# Mutating a nanobody against the sporulation protein YqfC

The site on YqfC, a sporulation protein from Bacillota, poses a mixed chemical problem. Its strands and adjoining loops present aromatic and aliphatic side chains beside acidic ones, so a binder must cover nonpolar surface without stranding carboxylates or backbone groups that need polar partners. All structures and changes in binding described here come from a computer model that evaluates predicted interfaces, and none is measured.

Target sequence: MGDIMLKDLRTYILENEFKINILIGKIDIVNYIEIDHFDDTKIMVRYEKGLVVIKGENLTISKLLNDELLILGKIKSFEFK

Starting nanobody: QVQLVESGGGLVQPGGSLRLSCAASGFTIDDYIMAWFRQAPGKEREGVSWLLALVGSATYVDSVKDRFTISRHNANNTVYLQMNMLKPEDTAIYYCAAIGVDLPSQRAEKFDYWGQGTQVTVSS

Backbone model:
């Protein structure tokens, strides 16, 4: 009983947490608040505690949902601000 | 059939405002990057503003930042360009354009769908 409640609470927290999943050739961003800027060299994404700046070449948005963003391209850097 | 139809252009005095509209049909703008481009006489077509229509996020070239606003109307599949503090150098034919959000997005030659253009003239 207690383990089931803790798992349900943990699952809820993880499902709503801002996450950046770095995959080969892809970056998946989940639970973002806003996309502050986008072009083929820079994408800026806002979350609760700040801003992440992704720089690269030929950046594209392969998937866009209200709470999920999938970026493809040659990723050069991440910077948390 | 995919169509983009611009309206709202015209003649305006320096410092004035205009709002351009782009009505899209044949597709939902939610899956697209919607954009405004412009072409002044004797110049190449240049990007002005881009909108991730699903989420409302916008990007602008520096020359129009703080003066122009790209937006969408709720649920009517239409994109707007509000142009304030207009200058003579803003005189151009303005084009609405669209590209699927999953494609490279910033350059005119990448855009798949285009409207016919609407003339904006800023003159005393």
């Amino acid at each position: 009983m207690g383990d089931i409640m803790l798992k349900d609470l943990r699952t809820y927290i993880l499902e709503n947490e801002f996450k950046i999943n770095i995959l080969i050739g892809k970056i998946d961003i989940v639970n973002y608040i806003e996309i502050d800027h986008f072009d083929d060299t820079k994408i800026m994404v806002r979350y609760e505690k700040g801003l992440v700046v992704i720089k690269g070449e030929n950046l594209t948005i392969s998937k866009l949902l209200n709470d999920e963003l999938l970026i493809l391209g040659k990723i050069k850097s991440f910077e948390f601000k | 059939q995919v169509q983009l139809v611009e309206s709202g252009g015209g003649l305006v005095q320096p410092g004035g405002s205009l709002r351009l509209s782009c009505a899209a049909s044949g597709f939902t703008i939610d899956d697209y990057i919607m954009a405004w481009f412009r072409q002044a006489p004797g110049k190449e077509r240049e990007g002005v503003s881009w909108l991730l229509a699903l989420v409302g996020s916008a990007t602008y070239v520096d020359s129009v930042k703080d003066r122009f606003t790209i937006s969408r109307h709720n649920a009517n599949n239409t994109v707007y360009l509000q142009m304030n503090m207009l200058k003579p150098e803003d005189t151009a034919i303005y084009y609405c354009a669209a590209i699927g959000v999953d494609l490279p997005s910033q350059r005119a030659e990448k855009f798949d769908y285009w409207g016919q253009g609407t003339q904006v003239t800023v003159s005393s």

Residues are numbered sequentially along each chain, without an antibody numbering scheme. Initially, the nanobody's CDR1 touches target Phe38, CDR2 reaches from target Ile35 and Phe38 to Leu64 and Leu65, and CDR3 lies near target Asp39, Thr60 and Ile61. Each candidate carries mutations in the best nanobody so far, called the template, and is compared with it.

## 1. T59L

T59L, in CDR2, lowers predicted affinity. Thr59 lies against target His37 and Phe38 and hydrogen-bonds to the Phe38 backbone. The candidate cannot be placed reliably, but leucine is larger and has no hydroxyl, so it plausibly suits this polar contact less well.

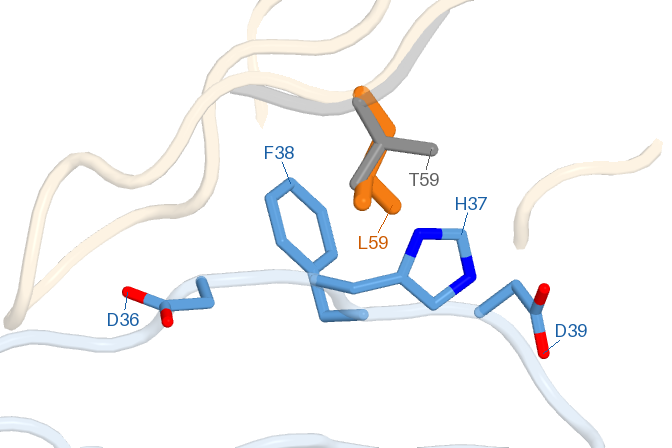
T59L overlaid on the template pose near target His37 and Phe38, with the old side chain gray, the new one orange and target residues blue. Each close-up shows one of several predicted models, with close polar atoms joined by dashes; the description keeps to bonds found in a majority of the models.

## 2. L54V and P104D

Combining L54V in CDR2 with P104D in CDR3 gives a poorer predicted binder. Leu54 covers target Leu64 and Leu65, while Pro104 rests on target Thr60. Valine shortens the reach and aspartate brings negative charge toward an acidic region; either could contribute, and the new pose is uncertain.

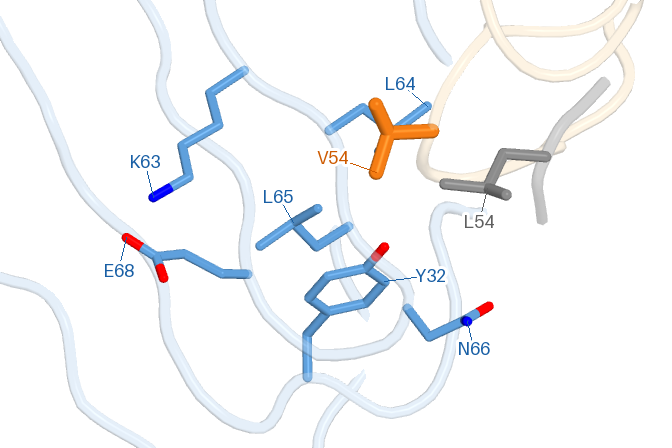
L54V overlaid on the template pose near target Leu64 and Leu65.

## 3. W50V and L52M

The CDR2 pair W50V and L52M is disfavored by the calculation. Trp50 meets target Phe38, and Leu52 spans target Ile35, Phe38, Ile61 and Leu64. No dependable pose emerges. Losing the indole or introducing a flexible methionine may loosen this hydrophobic cluster.

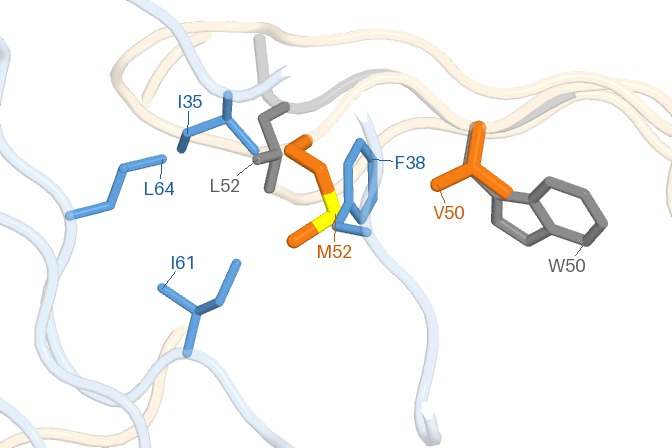
W50V and L52M overlaid on the template pose beside target Ile35, Phe38, Ile61 and Leu64.

## 4. L54R and Q106H

With L54R and Q106H, predicted affinity is higher. Arg54 gives up target Leu65 but still lies against Leu64 and adds a hydrogen bond to its backbone, consistent with arginine's aliphatic stem and polar tip. His106 keeps glutamine's bond to the target Phe38 backbone while losing contact with Asp39. Nanobody Ser57 also gains a hydrogen bond to target Glu34. The individual contributions are unresolved, and both mutations enter the template.

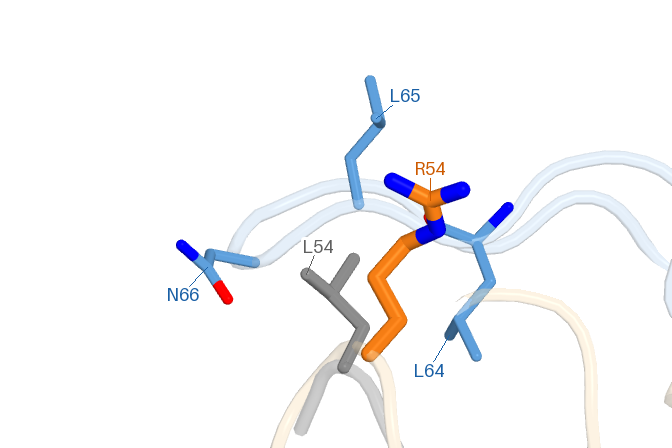
L54R beside target Leu64, Leu65 and Asn66.

## 5. L51V

L51V, in CDR2, yields a poorer predicted binder. Leucine and valine both only graze target Phe38. Elsewhere, nanobody Trp50 and Thr59 gain hydrogen bonds to the target Phe38 backbone and Leu52 gains contact with target Ile61, while Pro104 leaves target Asp39. These shifts do not clearly explain the decline.

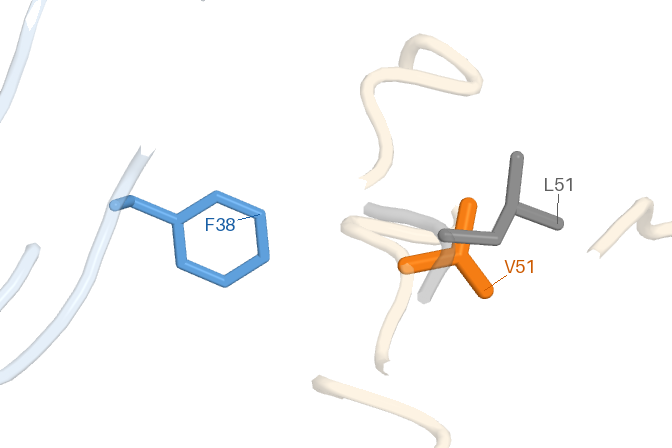
L51V beside target Phe38.

## 6. S57K

S57K, in CDR2, is strongly disfavored. Ser57 hydrogen-bonds to target Glu34 and sits against Ile35. Lysine might seem a natural partner for glutamate, yet the model finds no reliable arrangement, suggesting that its length outweighs any benefit of charge.

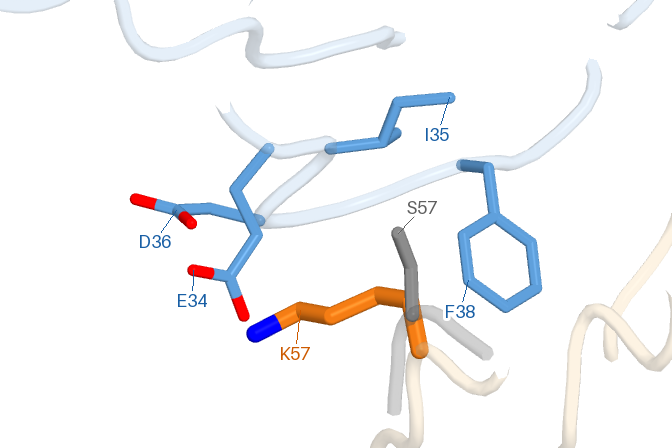
S57K near target Glu34, Ile35 and Asp36.

## 7. L51V and P104L

Predicted affinity is much lower with L51V and P104L. Leu51 is peripheral, whereas Pro104 now contacts target Asp39, Leu59, Thr60 and Ile61 and forms a main-chain hydrogen bond with Asp40. The candidate's placement is uncertain. Removing the proline ring may unsettle CDR3, although L51V is already unfavorable alone.

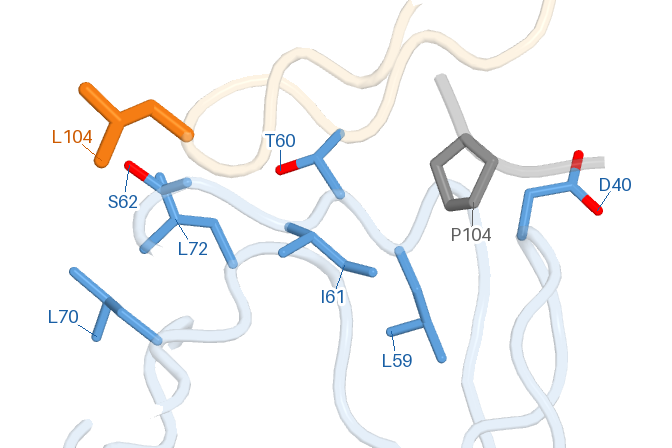
P104L overlaid on the template pose near target Asp40, Leu59, Thr60 and Ile61.

## 8. P104K and H106A

P104K together with H106A makes a far poorer predicted binder. The mutations remove the proline beside target Asp40 and Thr60 and the histidine that bonds to the target Phe38 backbone. No trustworthy pose results, and any attraction between lysine and the target's aspartates appears insufficient to compensate.

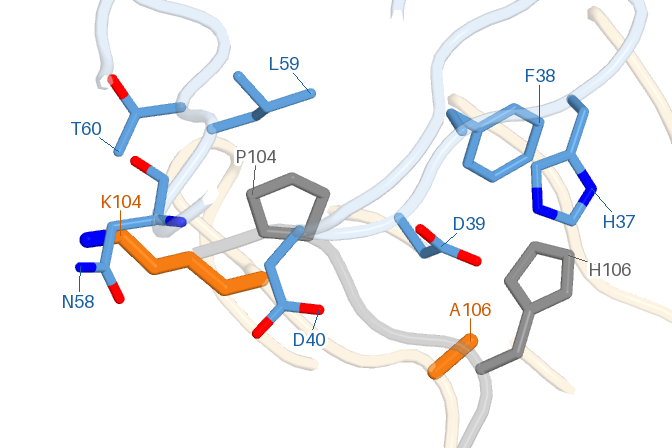
P104K and H106A overlaid on the template pose near target Phe38, Asp39, Asp40 and Thr60.

## 9. R54V and S57V

The calculation strongly disfavors R54V with S57V. Valine side chains can replace neither the bond from Arg54 to the target Leu64 backbone nor that from Ser57 to target Glu34. Either loss may matter, though the complex is too uncertain to show how.

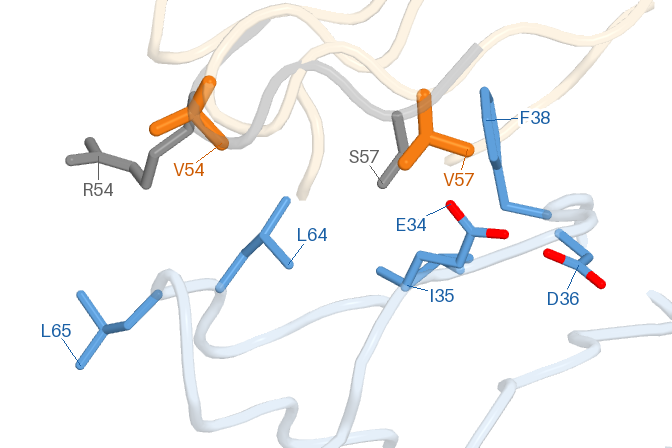
R54V and S57V with target Glu34, Ile35, Leu64 and Leu65.

## 10. S57L

S57L sharply lowers predicted affinity. Leucine could in principle cover target Ile35, but it adds bulk and removes the hydroxyl that meets target Glu34. As with lysine, no clear pose forms, which suggests that this position has little room.

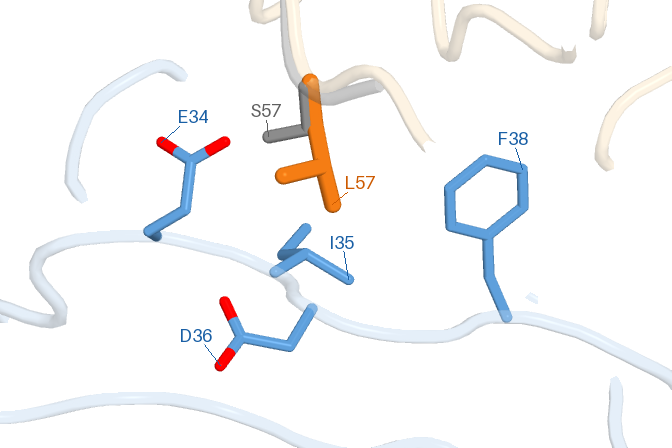
S57L overlaid on the template pose near target Glu34 and Ile35.

## 11. L51V and L103R

L51V paired with L103R, in CDR3, is favored by the calculation. Position 51 still only brushes target Phe38, and neither leucine nor arginine at 103 touches the target consistently. Nanobody Val101 gains packing against target Ile61. Because L51V alone is disfavored, the benefit probably comes from Arg103 or the combination, perhaps through loop shape or long-range attraction to the acidic site. Both mutations are carried forward.

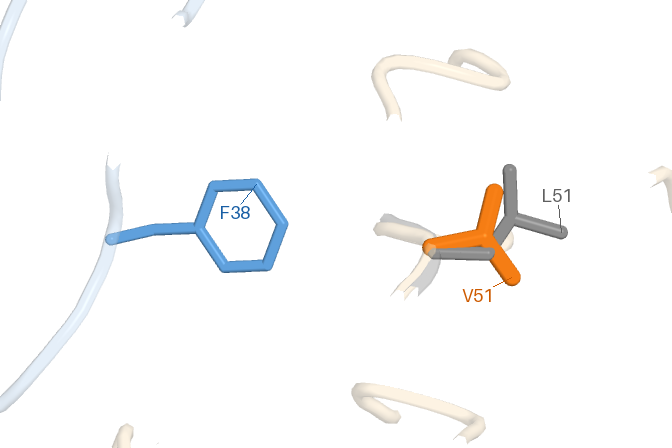
L51V next to target Phe38.

## 12. I33W and R54L

I33W, in CDR1, combined with R54L gives a much poorer predicted binder. In this template, Ile33 touches target Phe38 and Arg54 rests on target Leu64, without its earlier hydrogen bond. The candidate has no well-defined pose. Tryptophan may crowd Phe38, but its effect cannot be separated from the loss of arginine.

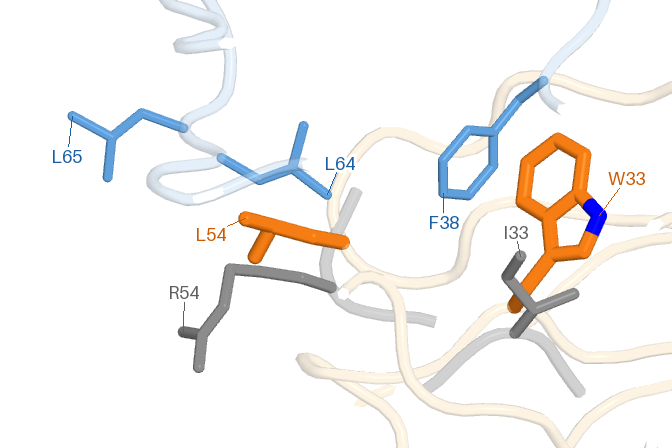
I33W and R54L with target Phe38, Leu64 and Leu65.

## 13. P104L

On its own, P104L is strongly disfavored. Leucine keeps proline's contacts with target Asp39, Leu59 and Thr60 and the main-chain bond to Asp40, and also reaches Phe38, Ile43 and Ile61. However, the pose shifts, and nanobody Val101 loses its main-chain hydrogen bond with target Ile61. The extra contact seems to come at the cost of the loop's alignment.

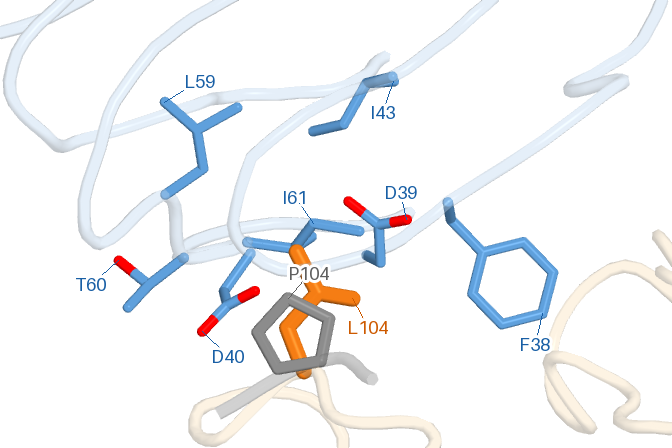
P104L among target Phe38, Asp39, Asp40, Ile43, Leu59, Thr60 and Ile61.

## 14. H106Q

Reverting with H106Q leaves predicted affinity essentially unchanged. Histidine hydrogen-bonds to the target Phe38 backbone, whereas glutamine only skims target His37, Phe38 and Asp39. That bond therefore seems dispensable here, hinting that Arg54 supplies the gain in candidate 4. The template retains His106.

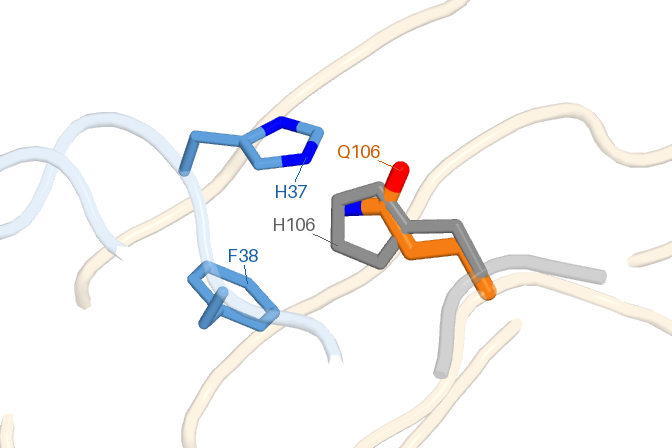
H106Q beside target His37 and Phe38.

## 15. W50Y and R54L

With W50Y and R54L, predicted affinity falls steeply. Tyrosine offers a smaller ring than Trp50 presents to target Phe38, and leucine removes the charge beside target Leu64. The binding geometry is unresolved. Candidate 12 shares R54L, which makes it a possible cause without clearing W50Y.

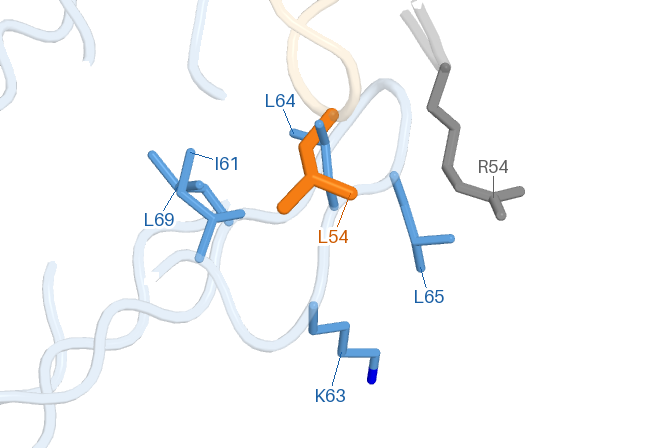
R54L overlaid on the template pose near target Lys63, Leu64 and Leu65.

## 16. S57A and S105T

The candidate bearing S57A and S105T, the latter in CDR3, is a poorer predicted binder. Ala57 keeps contact with target Ile35 but loses the bond to Glu34. Thr105, like serine, makes only glancing contact with target Phe38 and Asp39. Nanobody Arg107 gains a salt bridge to target Asp40, which apparently does not offset the changes; the missing hydroxyl at 57 is the likelier cost.

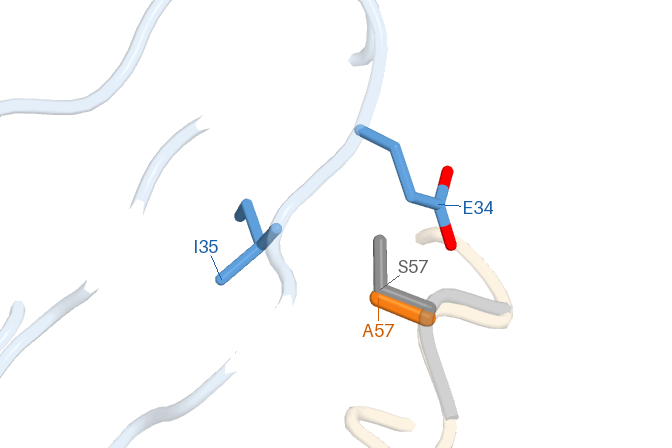
S57A beside target Glu34 and Ile35.

## 17. V101L

V101L, in CDR3, raises predicted affinity. Leucine preserves valine's packing and main-chain hydrogen bond with target Ile61 and extends to target Leu64. The longer side chain plausibly covers more hydrophobic surface without disturbing the backbone pairing. This candidate becomes the template.

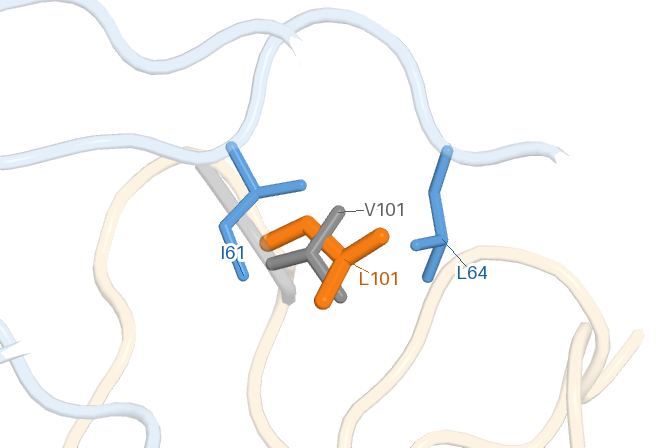
V101L beside target Ile61 and Leu64.

## 18. P104L and A108P

P104L with A108P, both in CDR3, is heavily disfavored. Pro104 lies against target Asp39, Leu59 and Thr60 and pairs with the Asp40 backbone, while Ala108 makes no lasting contact. The model cannot position the candidate with confidence. A proline further along the loop evidently does not rescue the mutation at 104.

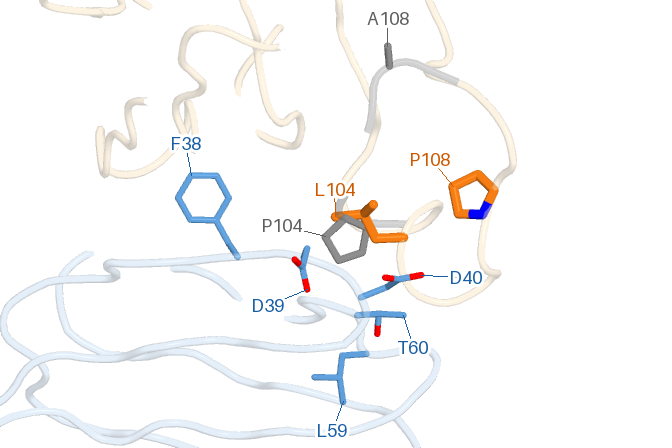
P104L and A108P overlaid on the template pose near target Asp39, Asp40, Leu59 and Thr60.

## The resulting design

Candidate 17 is the best overall, carrying L51V, L54R, V101L, L103R and Q106H. It is a far better predicted binder than the starting nanobody, with moderate confidence in its modelled interface.

Final nanobody: QVQLVESGGGLVQPGGSLRLSCAASGFTIDDYIMAWFRQAPGKEREGVSWVLARVGSATYVDSVKDRFTISRHNANNTVYLQMNMLKPEDTAIYYCAAIGLDRPSHRAEKFDYWGQGTQVTVSS

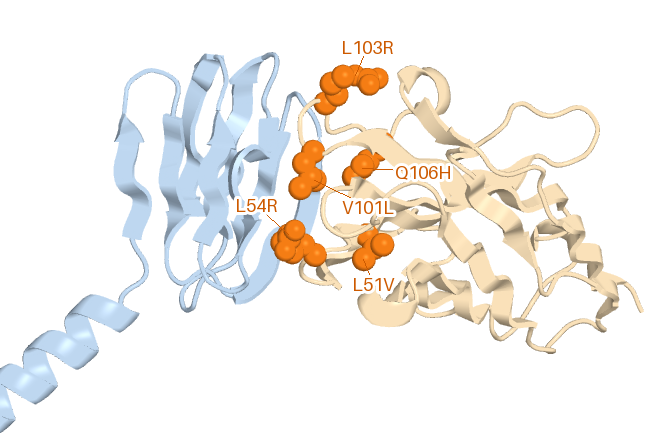
The final complex, with YqfC pale blue, the nanobody pale orange and the side chains that differ from the start as orange spheres.

## What the predictions favor

The predictions favor hydrophobic cover for target Phe38, Ile61 and Leu64, bordered by well-placed hydrogen bonds. Nanobody Ile33, Trp50 and Leu52 surround target Phe38, and their replacements, tested only in pairs, are all disfavored. Position 101 suits leucine, which spans target Ile61 and Leu64 while keeping its backbone pairing. Beside Val55, position 54 appears to prefer arginine against target Leu64.

Small hydroxyl-bearing residues suit positions 57 and 59, where Ser57 bonds to target Glu34 and Thr59, in the final model, to the target Asp36 backbone. Position 104 favors proline near target Asp40 and Thr60, while 106 accepts histidine or glutamine. Arg103 is favored in combination with Val51, although it has no steady contact.

The calculations argue against enlarging Ser57, putting leucine at 59, replacing Pro104, or adding contact at the expense of the main-chain hydrogen bond with target Ile61.